# Fitting a nanobody to a BcepMu gp16 family protein

Alanine and glycine give a binder little to grip, while polar side chains need new partners when a binder displaces their water. This site on a bacterial phage-associated protein of the BcepMu gp16 family poses both problems, spread over helices and loops.

The target sequence: MKSFKEPVTHEEFSRIRAGFIAQGASFSGWCKLHQVTPSNAKAALVGSWNGPKAKELRTKIIAASGIDQLD

The starting nanobody: QVQLQESGGGLVQPGGSLRLSCAASGFTVSSYPLSWVRQAPGEGREWVSDIVLRDGTTYYADSVKGRFTIARDNVKNTLYLLMDSLKSDDTAVYYCARLGPPNSYSDSDIYWGQGTQVTVSS

Modelled complex:
């Protein structure tokens, strides 16, 4: 079972977006592919939405962005 | 030049297995995160599975966990979806997808294949 990561700061969110861009992609494109809105996805990342599904979504976004170490 | 071409769909009985293939051209499958998405008749698209770039970690929709496996073959430049224990609810057109650069207007920020039909019926 993969552990959930803690909510990210604004600076960490910026690095997540940059991680997608480095892969020739975008945060908004990822959201479209996964049928989630960018604002719900951001809410899951920063922790304003923090239930079990939000934690699963956070983990997937961070992994897809290529940012391994958000401490 | 980015192209994705799915194959391996077909008619299968419940409990059966299939392996879908997605042949990639214009990019290397090892250099981008890749996904499977499906669309059942009369429904919207449903995300199925991801394989991420860095460590090759895989994610699955709850509806397919434990039954489907996503994998890459870097030698053949091909993405696979191995489907076991198929159910009638798995009937859909299956697409592989790669994310592309951001676009303010259109759905051109995702590269799709043409899809391959999977039909699970008795």
């Amino acid at each position: 079972m993969k552990s959930f990561k803690e909510p990210v700061t604004h600076e960490e969110f910026s690095r997540i977006r940059a991680g997608f861009i480095a892969q020739g992609a975008s945060f908004s494109g990822w959201c479209k592919l996964h049928q989630v809105t960018p604002s719900n996805a951001k809410a899951a990342l920063v922790g304003s939405w923090n239930g079990p599904k939000a934690k699963e979504l956070r983990t997937k976004i961070i992994a897809a962005s290529g940012i391994d170490q958000l401490d | 030049q980015v192209q994705l071409q799915e194959s391996g769909g077909g008619l299968v009985q419940p409990g059966g297995s299939l392996r879908l293939s997605c042949a990639a051209s214009g990019f290397t499958v090892s250099s981008y995160p890749l996904s499977w998405v499906r669309q059942a008749p009369g429904e919207g698209r449903e995300w199925v599975s991801d394989i991420v770039l860095r460590d090759g970690t895989t994610y699955y929709a709850d509806s397919v966990k434990g039954r489907f496996t996503i994998a890459r073959d870097n030698v053949k430049n091909t993405l696979y979806l191995l489907m076991d224990s198929l159910k009638s609810d798995d009937t859909a057109v299956y697409y592989c997808a790669r994310l592309g650069p951001p676009n303010s207007y259109s759905d051109s920020d995702i590269y799709w294949g043409q899809g391959t039909q999977v039909t699970v019926s008795s």

Residues are numbered sequentially along each chain, not by an antibody scheme. Every structure and effect on binding here comes from computation rather than experiment.

At the outset, the nanobody's S35, V37, L99, I110 and W112 surround target L33, while its W47 and D50 hydrogen-bond to target H34. Each variant is compared with the working design, the best so far. Residues belong to the nanobody unless marked as the target's.

## CDR2 and CDR3

What does V52I, one extra carbon in CDR2, do? It comes out ahead in the prediction and joins the working design. Both side chains rest against target A63 and A64. Alanines leave a helix surface low, so the longer isoleucine may fill the space above them better.

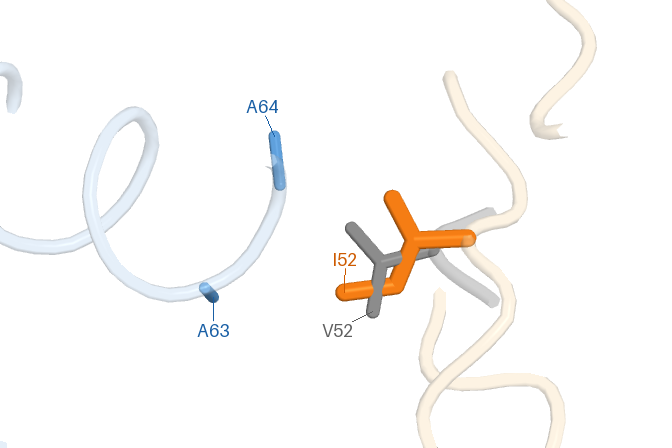
V52I beside target A63 and A64, with the old side chain gray, the new one orange and target residues blue. Each close-up shows one of several predicted models, with close polar atoms joined by dashes; the text counts only contacts that most of the models share.

How does P101G fare in CDR3? It is computed to be strongly unfavorable, so proline stays. P101 only grazes target G24 and A25, yet the glycine variant cannot be placed reliably on the target. Such light contacts hardly explain the loss, though added loop flexibility might.

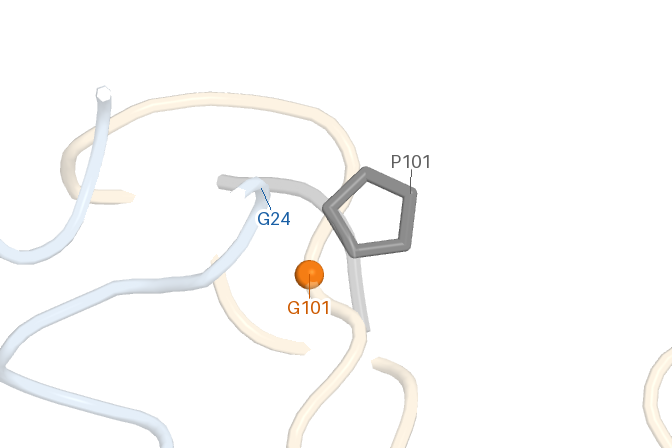
P101G near target G24.

What happens when D50Y in CDR2 accompanies L99S in CDR3? The pair falls far behind in the prediction and is dropped. D50 normally hydrogen-bonds to target H34, and L99 nestles among target A25, G29, W30 and L33. The variant has no dependable binding geometry. Tyrosine may crowd the histidine and serine may leave a hydrophobic gap, but their effects cannot be separated.

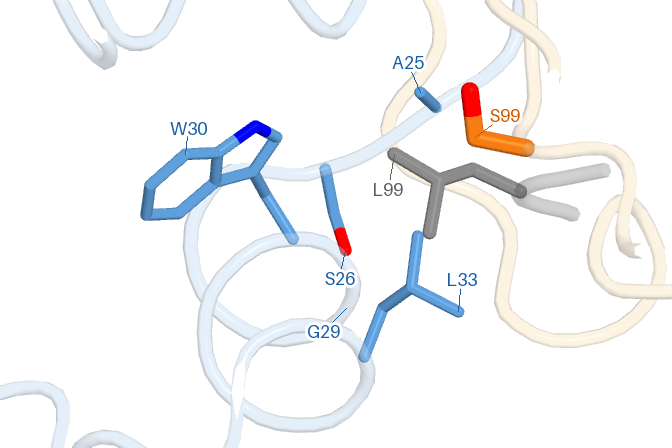
L99S laid onto the earlier design's pose, with target A25, S26, G29, W30 and L33.

What about R54Y in CDR2 with G100V in CDR3? The prediction is about level, and neither is kept. R54 forms a salt bridge with target D68 and leans on target Q69, whereas tyrosine gives up the bridge and lies against target G66 and Q69. Either residue at position 100 merely brushes target G24, A25 and S26. New contacts elsewhere, including a backbone hydrogen bond from R45 to target Q35, may offset the lost charge pair.

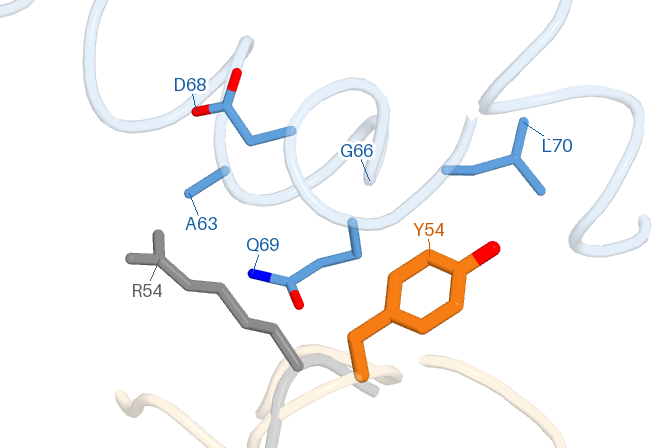
R54Y with target G66, D68, Q69 and their neighbors.

How do T57I and Y59F perform together in CDR2? They are computed to be favorable, and both are carried forward. T57 has no lasting partner, but isoleucine reaches target M1. Phenylalanine keeps tyrosine's contacts with target K60 and A63 and also meets that methionine, while P33 eases away from target Q23. Each swap removes a hydroxyl, which may make this surface easier to bury, though neither can be credited alone.

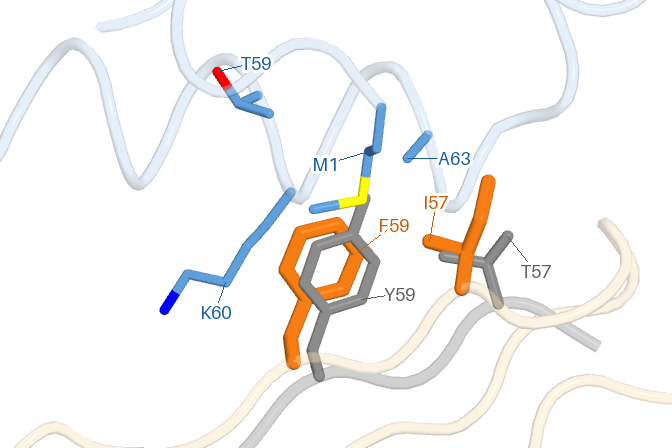
T57I and Y59F with target M1, T59, K60 and A63.

Where does D50L combined with P102Q land? It lands far behind in the prediction and is discarded. The swaps remove the aspartate that bonds to target H34 and a proline lying against target I21 and S26, and no trustworthy pose emerges. Both variants lacking D50 fare badly, which suggests its hydrogen bond matters, but each carries a second swap.

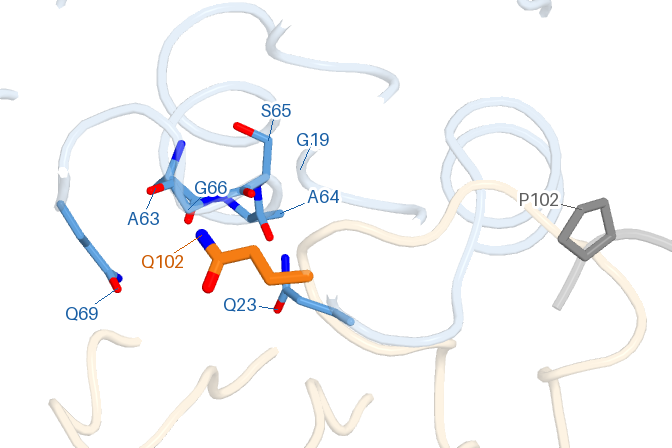
P102Q laid onto the earlier design's pose, with target residues including Q23, A63, A64 and Q69.

What does P101G do in the updated working design? It is again computed to be strongly unfavorable and is left out. Either residue only skims target G24, but with glycine, P102 loses target S26 and R54 loses target Q69, although P33 regains target Q23. These scattered changes would fit a looser loop that alters how the nanobody sits.

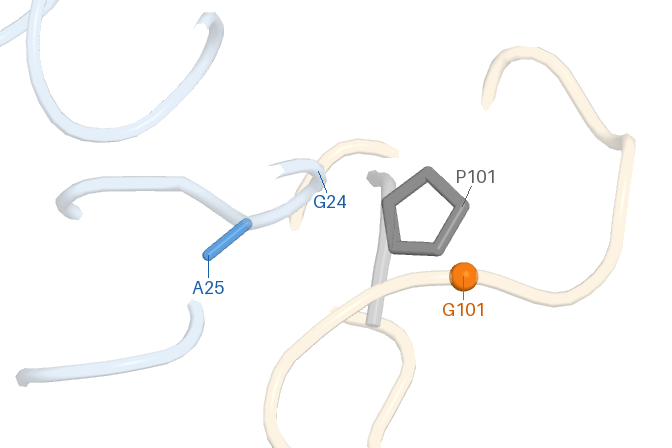
P101G beside target G24 and A25.

Does R54H change the picture? The prediction scarcely moves, and arginine remains. Histidine gives up both the salt bridge to target D68 and the contact with target Q69, while F59 picks up target T59. As with tyrosine, the bridge looks dispensable, perhaps because water competes well for these charges.

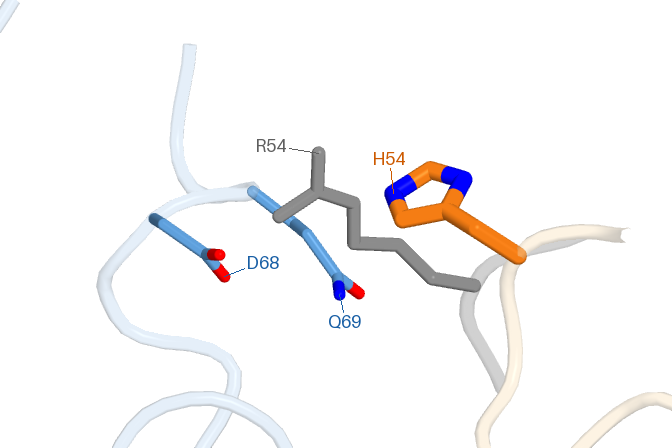
R54H near target D68 and Q69.

## CDR1 and target Q23

What comes of P33N? It comes out ahead in the prediction and enters the working design. Proline makes only glancing contact with target Q23 and has no hydrogen-bond donor. Asparagine bonds both to that glutamine and to the backbone of target A64, and this double link probably explains the gain. Elsewhere, F59 gains target T59 and W112 slips off target L33.

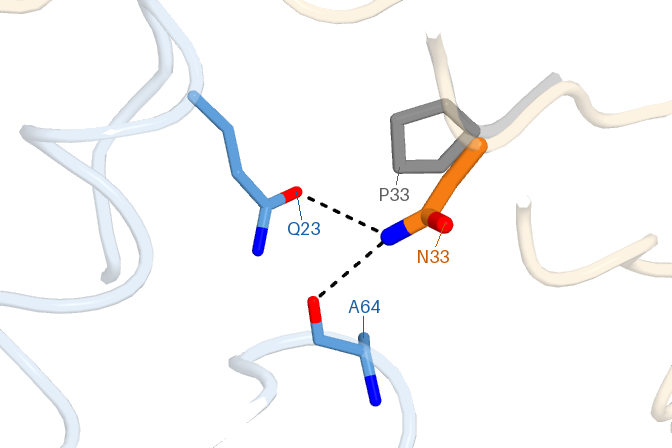
P33N with target Q23 and A64.

How does N33S, a smaller polar option, compare? It is computed to be unfavorable, so asparagine stays. Serine makes neither hydrogen bond and only just reaches target Q23. Its side chain is presumably too short to span the two partners.

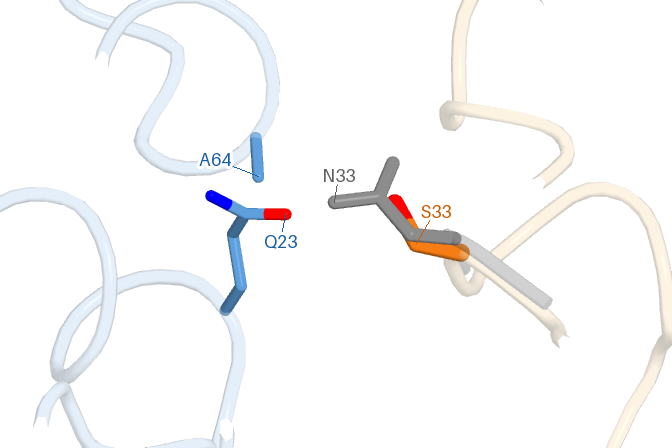
N33S with target Q23 and A64.

## Along CDR3

What does an aromatic ring do in P102Y? The swap is computed to be roughly neutral and is not adopted. Proline sits against target S26, whereas tyrosine only grazes target S26 and S28. The larger ring apparently finds no surface to settle on.

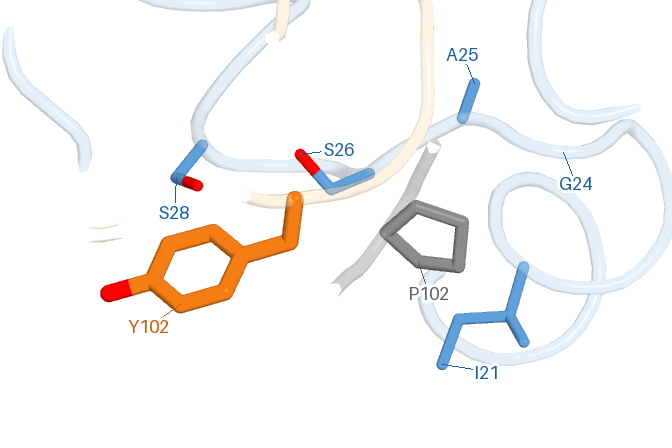
P102Y near target S26, S28 and their neighbors.

And P101Q, one position earlier? It draws about level in the prediction, and proline is retained. In place of a faint contact with target G24, glutamine hydrogen-bonds to the backbones of target I21 and A25, forms a backbone-to-backbone bond with target G24, and presses against target G24 and A25. The cost of dehydrating and ordering glutamine may cancel these gains. Since proline is replaceable, the earlier losses more likely reflect something particular to glycine.

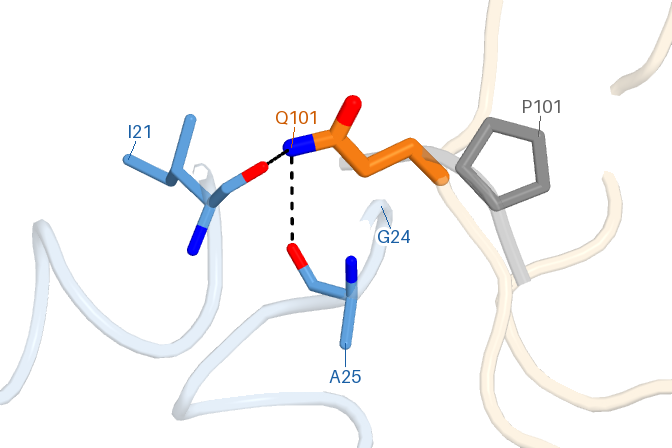
P101Q with target I21, G24 and A25.

What follows from removing a charge with D109A? The computed result is about the same, and aspartate stays. Alanine loses the salt bridge to target K32 and finds no other steady partner, while W112 returns to target L33. The bridge may be worth little, or the restored packing may compensate.

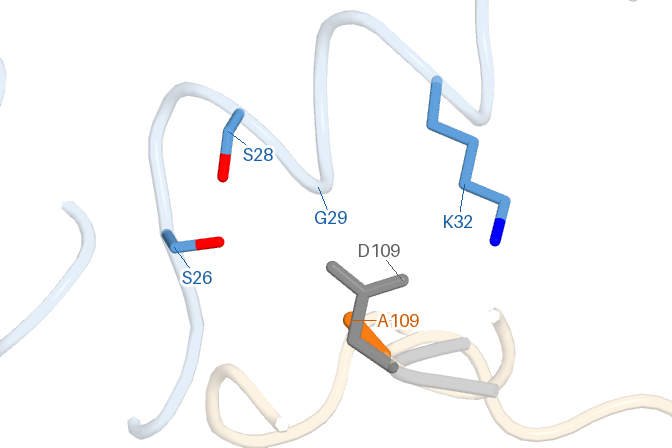
D109A near target S26, S28, G29 and K32.

## CDR1 and CDR2 against the helices

How does the nanobody take to N33L? The variant trails far behind in the prediction and is set aside. Leucine touches target F20 and Q23 but cannot make asparagine's hydrogen bonds. F59 also loses target T59, while R45 gains a backbone bond to target Q35. Leucine and asparagine are similar in size, so alongside proline and serine this suggests that the position needs both polarity and reach.

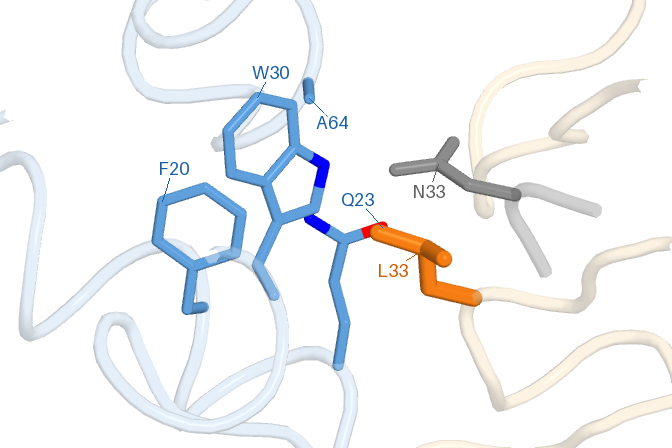
N33L with target F20, Q23, W30 and A64.

What is the effect of F59Q? It is computed to be unfavorable, and phenylalanine is kept. The ring covers target T59, K60 and A63, whereas glutamine holds only the lysine. W112 regains target L33, evidently without making up the difference. A broad, nonpolar face seems to suit this stretch of helix.

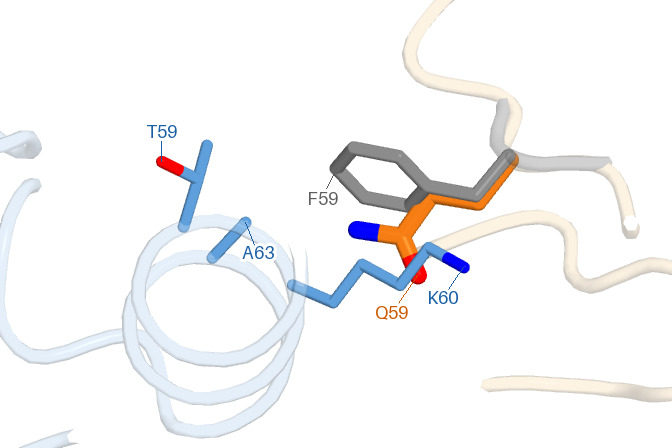
F59Q with target T59, K60 and A63.

How does S35V turn out in CDR1? It comes out far behind in the prediction, so serine remains. S35 tucks against target L33, but valine has no stable contact and the whole pose shifts. Although valine seems a natural partner for leucine, its branched side chain may not fit this crowded spot.

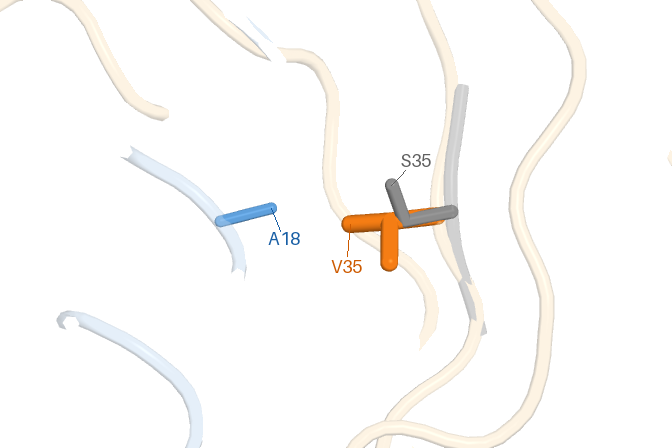
S35V near target A18, with the old binder laid onto the new pose.

Does moving a branch point with I52L matter? The two are about even in the prediction, and isoleucine stays. Both lie against target A63 and A64. Given the earlier gain over valine, size appears to count for more than branching here.

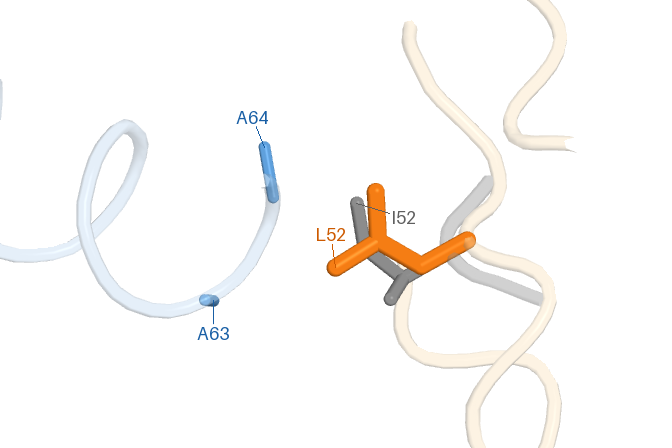
I52L beside target A63 and A64.

## The whole interface

The best design overall carries P33N, V52I, T57I and Y59F, and comes out far ahead of the start in the prediction. Its interface is modelled with confidence, although the contacts with target M1 do not persist, leaving the role of I57 uncertain.

Its sequence: QVQLQESGGGLVQPGGSLRLSCAASGFTVSSYNLSWVRQAPGEGREWVSDIILRDGITFYADSVKGRFTIARDNVKNTLYLLMDSLKSDDTAVYYCARLGPPNSYSDSDIYWGQGTQVTVSS

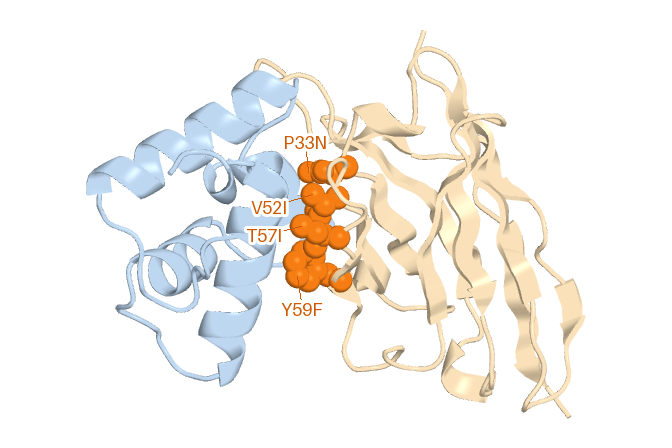
The final complex, with the target pale blue, the binder pale orange and side chains that differ from the start as orange spheres.

The predictions favor asparagine at position 33, linking target Q23 to the backbone of target A64. They also favor isoleucine or leucine at 52 over the target's paired alanines, and an aromatic ring at 59 along the same helix. Around target L33 and H34, the favored designs keep a small serine at 35, aspartate at 50 and leucine at 99, though the latter two are changed only in paired swaps. V37, W47 and I110 support that patch but remain untested.

Positions 54, 102 and 109 look more tolerant, and extra contacts alone do not ensure better predicted binding. The computed results argue against glycine at 101, valine at 35, glutamine at 59, and a short or nonpolar side chain at 33.